The target is a DUF2513 domain-containing protein from Blautia, possibly just one domain of it.

Target sequence: MKRNWALINSIVKTIAESDKDIFGVNDFKSAENSEEEVKYTLKLMLDRGLVFDETTRYGVVQVGQLTWMGQNYYEDKGHQKMCERL

Starting antibody Fv, with its heavy (H:) and light (L:) chains each numbered sequentially: VH: QVQLQESGPGLVKPSETLSLTCTVSGGSVSDLTYSWGWIRQPPGKGLEWIGSILGEEYAYYNPSLKSRVTISVDTSKNQFSLKMNSMTAADTAVYYCARARGGGGAYPSRREAGSFRYWGQGTLVTVSS VL: QSALTQPPSVSGAPGQRVAISCTGSSANSGSRKYFHWYQQLPRTAPKLLIYGNDERPSGVPDRFSGSQSGTSASLVITGLQPEDEADYFCQSADVKRGVVVFGTGTKVTVL

All structures and binding outcomes here come from computation, not measurement.

## Step 1: H:Y58F, H:Y60K and H:R101P

In CDR-H2, H:Y58 rests on N72 and hydrogen-bonds to D76 (residues without a prefix are the target's). H:Y60 lies against W68 and hydrogen-bonds to N72, while H:R101 in CDR-H3 has no lasting contact.

Predicted binding is much weaker, and the variant cannot be placed reliably on the target. Lost hydrogen bonds could be responsible, as could a proline constraining CDR-H3. The starting antibody remains the working design, the one each new variant is built from and compared with.

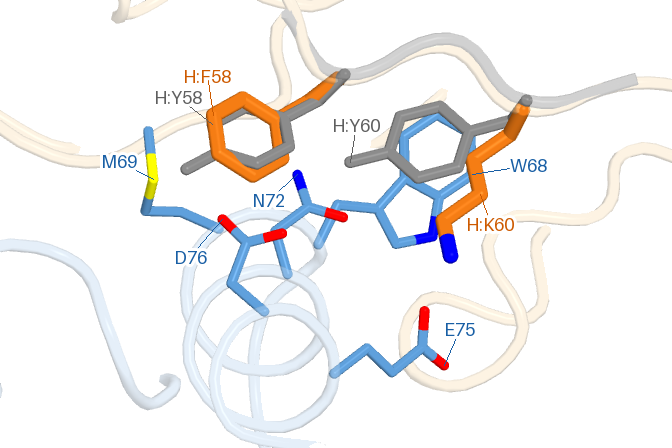
H:Y58F and H:Y60K overlaid on the earlier pose near W68, N72 and D76, with old side chains gray, new ones orange and target residues blue. In every panel, a dashed line is a polar contact in that particular model; a bond that most other predictions lack is treated as absent in the text.

## Step 2: H:Y58F, H:Y60K and L:G98V

The same tyrosines, which touch W68, N72 and D76, change alongside L:G98, a CDR-L3 glycine that only grazes W68.

Predicted binding is stronger, and all three changes enter the working design. H:F58, H:K60 and L:V98 all pack on W68, as does the unchanged H:S52, and H:F58 still touches N72. Enclosing the tryptophan's broad ring may outweigh the lost tyrosine hydrogen bonds, even though L:V95 also lets go of T67 and W68, and L:K96 of A16. In hindsight, step 1 probably suffered from its proline, the lack of this valine, or both.

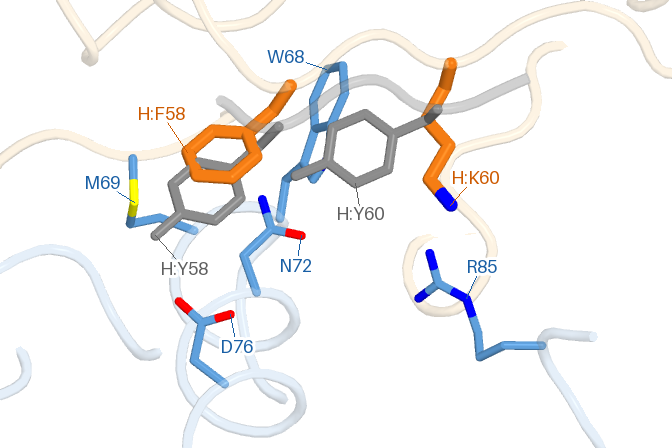
H:Y58F and H:Y60K beside W68, N72 and D76.

## Step 3: H:G105A, H:R110E and L:V98I

In CDR-H3, H:G105 skims the target from L46 to G49, and H:R110 leans on F52. L:V98 sits against W68.

The result is far weaker predicted binding, with no dependable pose. Reversing the charge at H:110 near the acidic D21 and E54 is one plausible cause, though either added methyl group could also crowd the interface.

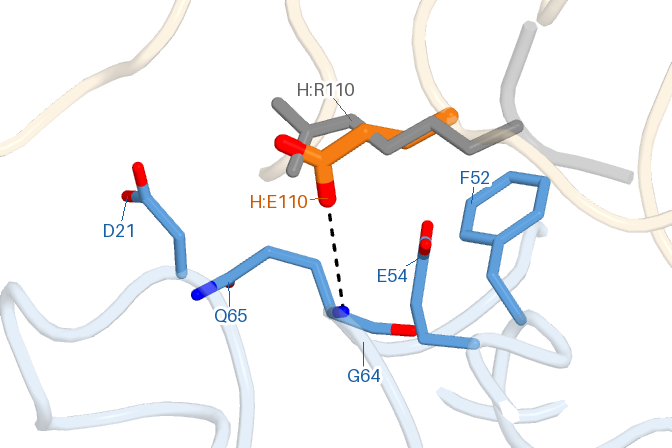
H:R110E with D21, F52 and E54.

## Step 4: H:G103A, H:P108V and L:K96L

H:G103 shares a backbone hydrogen bond with M69. H:P108 shares one with D53 and nestles among G49, V51, F52 and T67, while L:K96 only brushes S18, Q65 and Q71.

Predicted binding falls sharply, and the arrangement of the complex becomes uncertain. Glycine permits unusual backbone angles and proline restricts them, so replacing both may distort CDR-H3. The light-chain change cannot be cleared either.

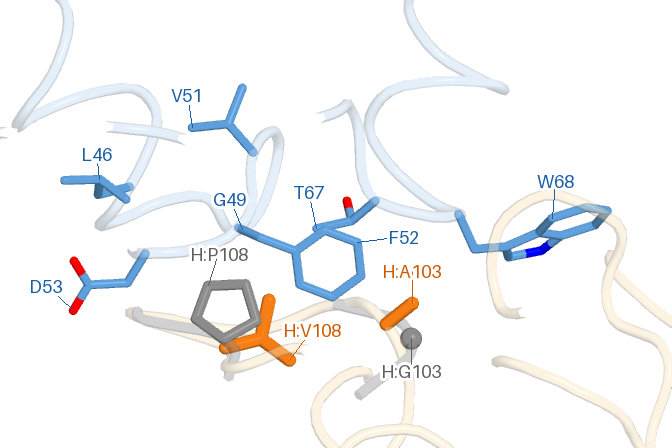
H:P108V and H:G103A among G49, V51, F52, D53 and T67.

## Step 5: H:Y107R

H:Y107 in CDR-H3 packs against L46, D47 and D53, and its backbone hydrogen-bonds to that of L46.

This one change makes predicted binding much weaker. The arginine keeps the backbone bond and the packing on L46 and D53, forms salt bridges with D47 and D53, and hydrogen-bonds to T55. Only the packing on D47 disappears, so the contacts alone don't explain the loss. Perhaps a rigid ring fits this surface better than a flexible chain whose charge must shed water.

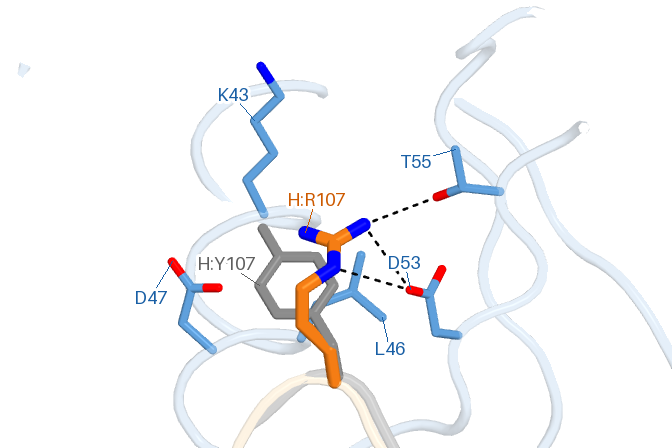
H:Y107R beside L46, D47, D53 and T55.

## Step 6: H:Y107E

The same tyrosine, lying across L46, D47 and D53, now becomes glutamate.

Predicted binding is again far weaker, this time without a trustworthy pose. The nearby aspartates probably repel glutamate. Since both charges fare badly here, however, the simpler inference is that the uncharged aromatic ring matters.

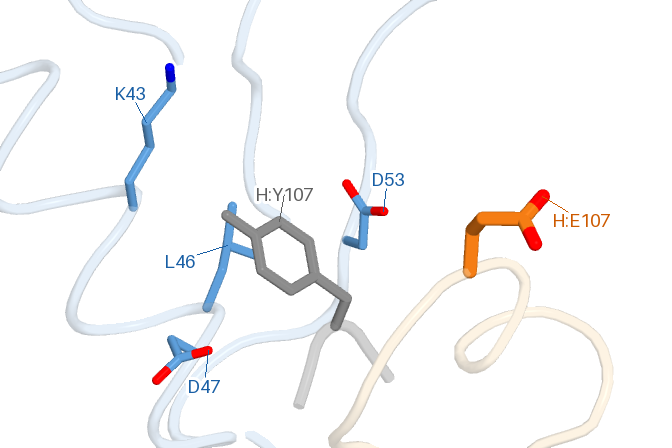
H:Y107E overlaid on the earlier pose near L46, D47 and D53.

## Step 7: H:F58L, H:K60E, H:G105A and L:R32I

H:F58 covers W68 and N72, and H:K60 also lies on W68. H:G105 is in light contact with L46 through G49, as L:R32 in CDR-L1 is with D21.

Much weaker predicted binding follows, and no clear binding mode emerges. The changes could thin the packing around W68, and they make the antibody more negative against a site rich in acids. H:G105A also appeared in step 3, but never alone, so its share is unknown.

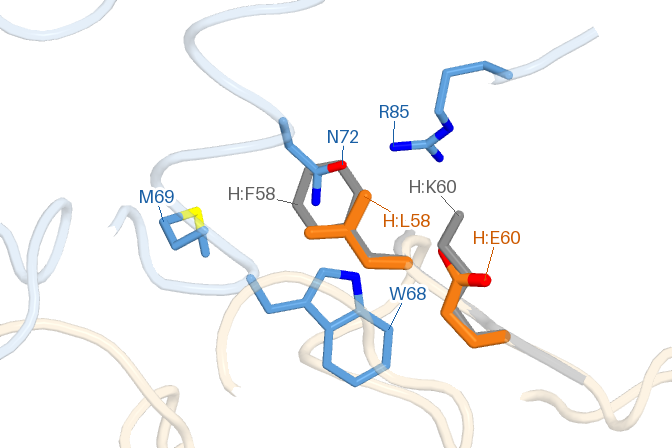
H:F58L and H:K60E overlaid on the earlier pose near W68 and N72.

## Step 8: H:F58Y, H:S109Y and L:S31Y

Tyrosines replace H:F58, which packs on W68 and N72, and two serines at the margins: H:S109 near F52, and L:S31 near D21 and Q65.

Predicted binding drops steeply, and the antibody's position is left in doubt. The starting design accommodated tyrosine at H:58, so the likelier trouble is a large ring where a serine used to fit.

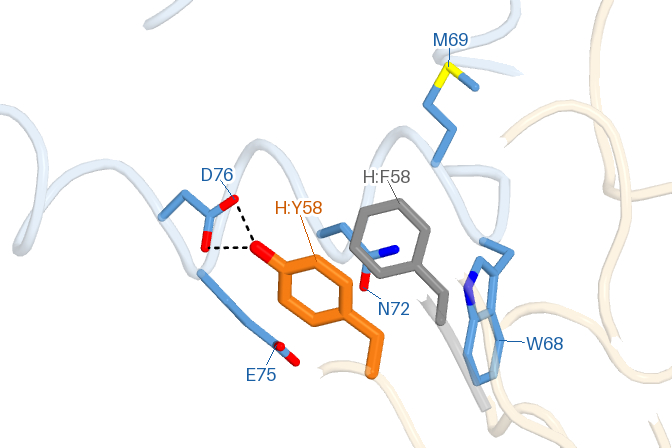
H:F58Y with W68, N72 and D76.

## Step 9: L:V95I

L:V95 in CDR-L3 rests on the aromatic ring of F52. Isoleucine keeps its branched shape and adds one carbon.

Predicted binding grows stronger, and the working design takes on L:I95. The new side chain still packs on F52, while H:R110 gains packing on E54 and H:F58 slips off W68. A slightly larger hydrophobic group probably fills the space beside F52 better. With only one change made, the gain belongs to it.

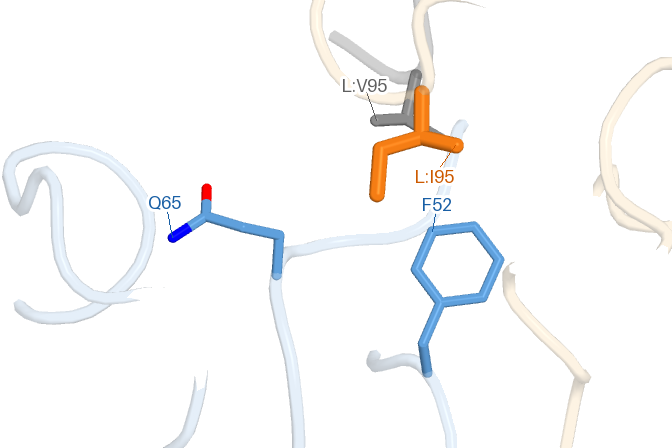
L:V95I next to F52 and Q65.

## Step 10: H:I53L, H:F58V, H:S109N and L:V98T

H:F58 now packs on N72 and M82, and L:V98 on W68. H:I53 only just reaches W68, and H:S109 only just reaches F52.

The variant's predicted binding is far weaker, with no reliable docking. Valine offers less surface than phenylalanine, and threonine puts a hydroxyl where a methyl faced W68. Either could loosen the packing, though the four effects cannot be separated.

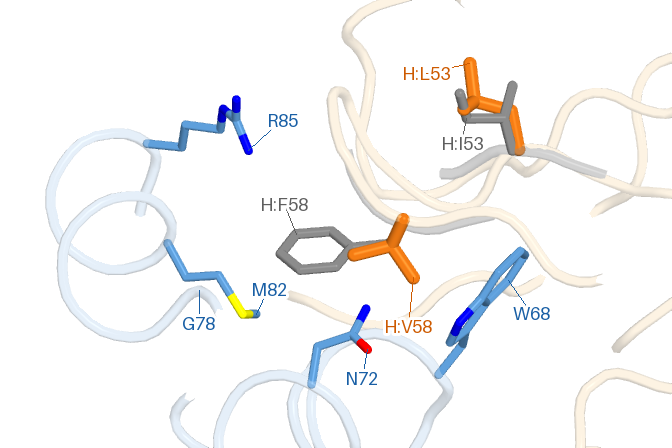
H:F58V and H:I53L overlaid on the earlier pose near W68, N72 and M82.

## Step 11: L:V99I

L:V99 lies in CDR-L3, next to L:V98, and makes no consistent contact with the target.

Predicted binding is essentially unchanged, so the working design keeps valine. Isoleucine finds no steady partner either. The same substitution that helped at L:95 seems to offer little without a target surface to pack on.

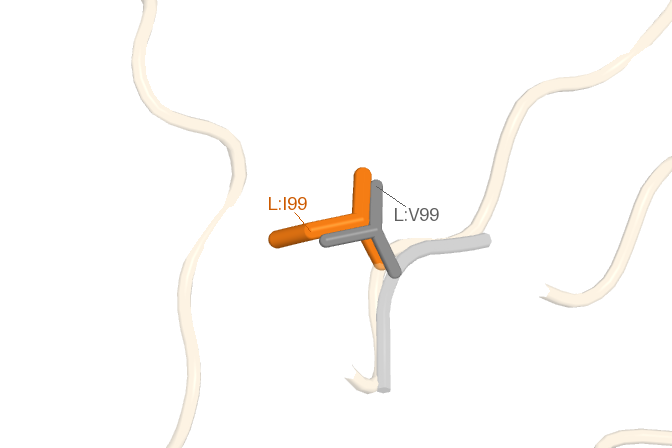
L:V99I, with no target residue close enough to draw.

## Step 12: H:G102T

H:G102, part of a run of glycines in CDR-H3, makes only glancing contact with F52 and T67.

Threonine leaves predicted binding much weaker and the pose unresolved. Its branched side chain may lack room, or may disfavor the backbone angles this loop needs. A residue can evidently matter while hardly touching the target.

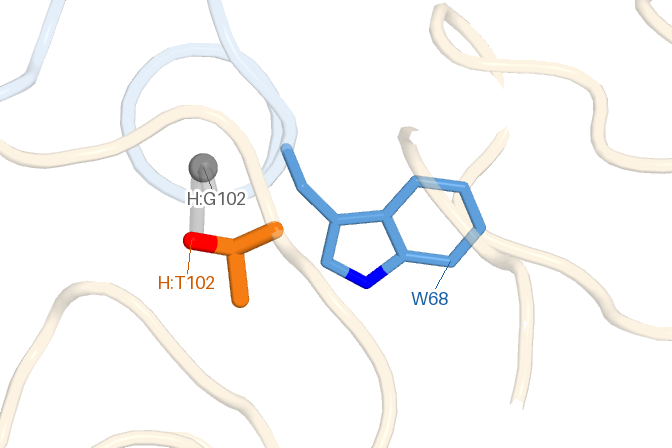
H:G102T near W68.

## Step 13: H:A59Y, H:A106H, H:A113L and L:V98M

All four side chains grow. H:A59 grazes W68, H:A106 packs on D47, H:A113 on F52 and L:V98 on W68.

Predicted binding weakens greatly. Each new residue keeps its partner, and H:H106 adds hydrogen bonds to D47 and its backbone. Elsewhere, H:R110 gains a salt bridge with D21, H:S35 leaves W68, and H:G103 trades its backbone bond with M69 for a bond to T67. The extra bulk may push the loops out of their best fit, but no single change can be blamed.

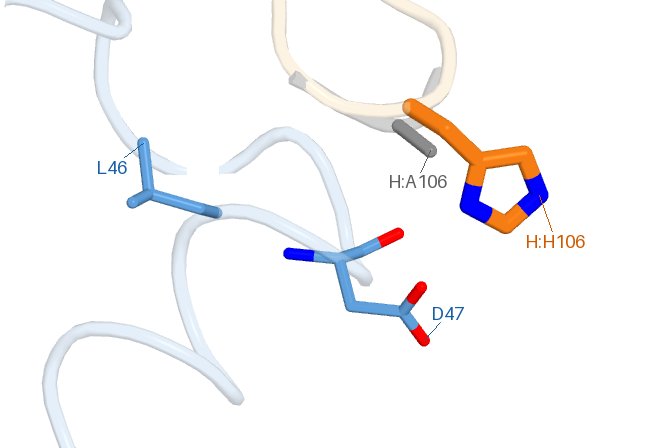
H:A106H beside L46 and D47.

## Step 14: H:E112G

H:E112 sits in CDR-H3 and has no persistent contact with the target.

Without its side chain, predicted binding is far weaker and no convincing complex forms. Target contacts don't account for this. The glutamate may brace the long loop internally, or glycine may make it too flexible.

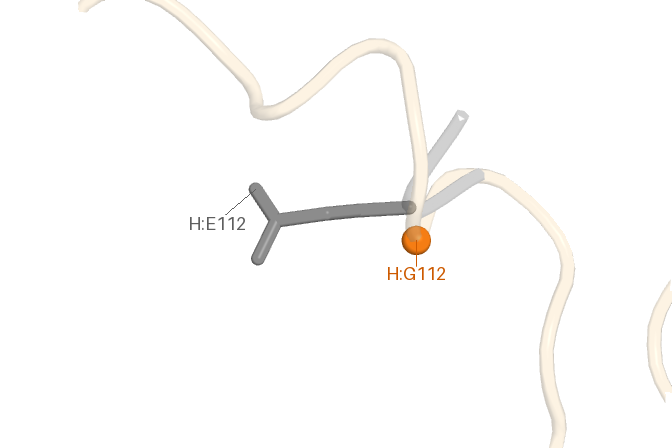
H:E112G, with no target residue within drawing range.

## Step 15: H:F58Y, H:G102E and L:R32F

H:F58 lies on N72 and M82, and H:G102 brushes F52 and T67. In the current working design, L:R32 packs on D19, hydrogen-bonds to its backbone and forms a salt bridge with D21.

Predicted binding suffers a large loss, and the pose is unreliable. Phenylalanine cannot replace the arginine's polar interactions. Step 12 also suggests that losing the glycine at H:102 could be enough by itself.

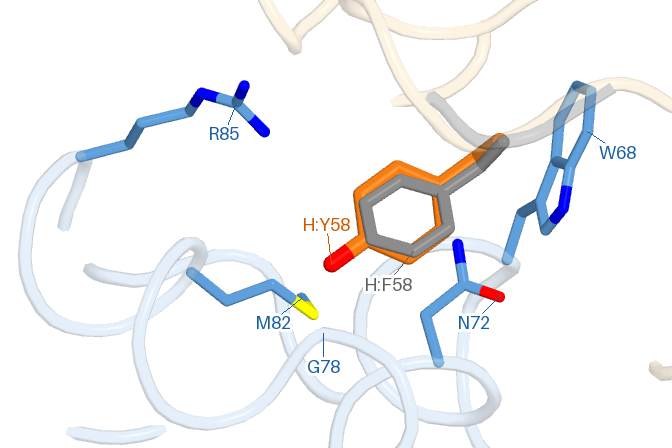
H:F58Y overlaid on the earlier pose near W68, N72 and M82.

## Step 16: H:S52Y, H:I53P and H:G105P

In CDR-H2, H:S52 packs on W68 and H:I53 lightly touches it. H:G105 now makes a backbone hydrogen bond with G49.

Together these give much weaker predicted binding and no settled placement. Proline has no backbone NH to donate and could reshape either loop, while tyrosine may be too large for the serine's spot against W68.

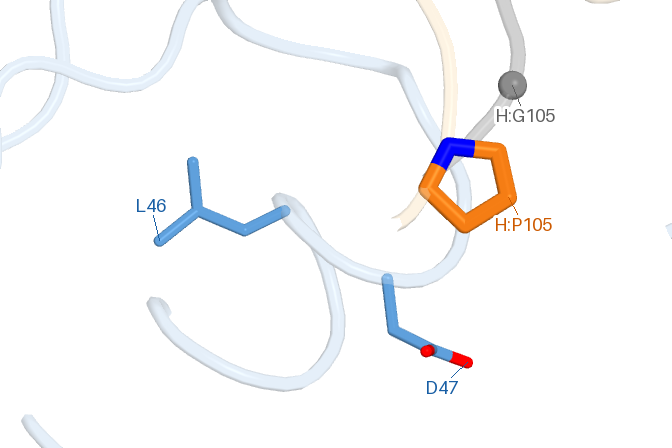
H:G105P overlaid on the earlier pose near L46 and D47.

## Step 17: H:E57I, H:F58Y and H:Y107R

H:E57 in CDR-H2 packs and forms a salt bridge with K81. H:F58 touches N72 and M82, and H:Y107 spans L46, D47 and D53.

Predicted binding comes out far weaker. H:I57 loses the salt bridge and scarcely reaches K81 and R85, while H:Y58 keeps its packing and regains the hydrogen bond to D76. H:R107 repeats the contacts of step 5, where it was damaging alone, making it the leading suspect.

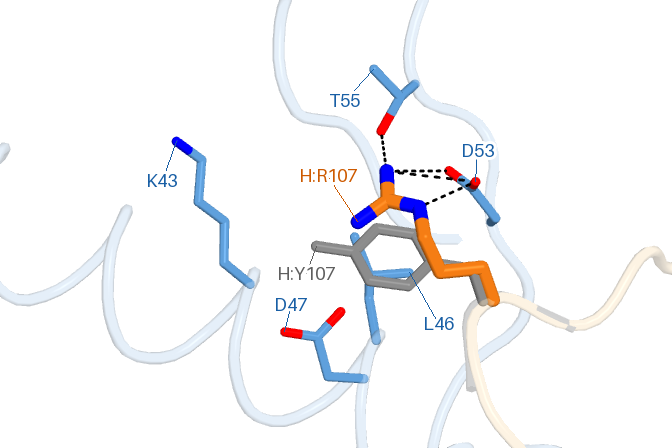
H:Y107R with L46, D47, D53 and T55.

## Step 18: H:T33S, H:A106R, H:R117Q and L:A93M

H:A106 packs on D47. H:T33 in CDR-H1, H:R117 in CDR-H3 and L:A93 in CDR-L3 have no regular contact with the target.

Predicted binding is stronger, and all four changes are carried forward. H:R106 keeps the packing on D47 and adds a salt bridge, while the other three stay out of contact. H:F58 returns to W68, L:K96 hydrogen-bonds to the backbone of S18, and L:R32 takes over from H:R110 in pairing with E54. An arginine that reaches D47 while leaving the H:Y107 ring in place is an appealing explanation, but it was not tested alone.

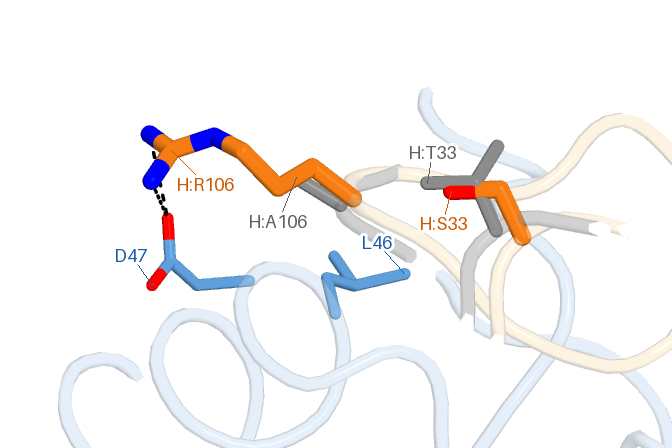
H:A106R and H:T33S, with L46 and D47.

## The resulting design

The design from step 18 is the best overall, with a confidently modelled interface and far stronger predicted binding than the start. It carries H:T33S, H:Y58F, H:Y60K, H:A106R, H:R117Q, L:A93M, L:V95I and L:G98V.

Final sequence: VH: QVQLQESGPGLVKPSETLSLTCTVSGGSVSDLSYSWGWIRQPPGKGLEWIGSILGEEFAKYNPSLKSRVTISVDTSKNQFSLKMNSMTAADTAVYYCARARGGGGRYPSRREAGSFQYWGQGTLVTVSS VL: QSALTQPPSVSGAPGQRVAISCTGSSANSGSRKYFHWYQQLPRTAPKLLIYGNDERPSGVPDRFSGSQSGTSASLVITGLQPEDEADYFCQSMDIKRVVVVFGTGTKVTVL

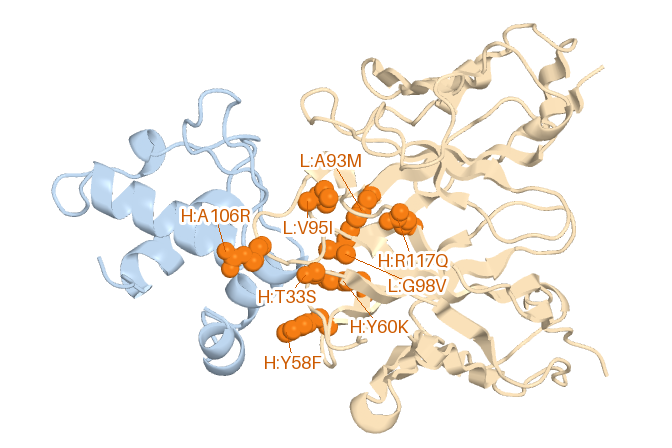
The final complex, with the target pale blue, the antibody pale orange and side chains that differ from the start as orange spheres.

## What this target wants

The predictions favor close packing around two aromatic residues. W68 is enclosed by the small H:S35 and H:S52, the hydrophobic H:L54, H:F58 and L:V98, and H:K60, with H:L32 and H:L54 covering neighboring M69. F52 is met by H:P108, H:R110, H:A113 and L:I95, where isoleucine does better than valine.

They also favor keeping the shape of CDR-H3, whose backbone pairs with the target's through H:G103 (M69), H:G105 (G49), H:Y107 (L46) and H:P108 (D53). Positive side chains appear to suit the acidic residues when well placed, as with H:R106 at D47 and L:R32 at D21 and E54.

The clearest things to avoid, each tested alone, are arginine or glutamate in place of H:Y107, threonine at H:102 and glycine at H:112. Combined changes suggest caution with new prolines and with bulky rings in place of small residues. Throughout, extra salt bridges and hydrogen bonds are no guarantee of stronger predicted binding.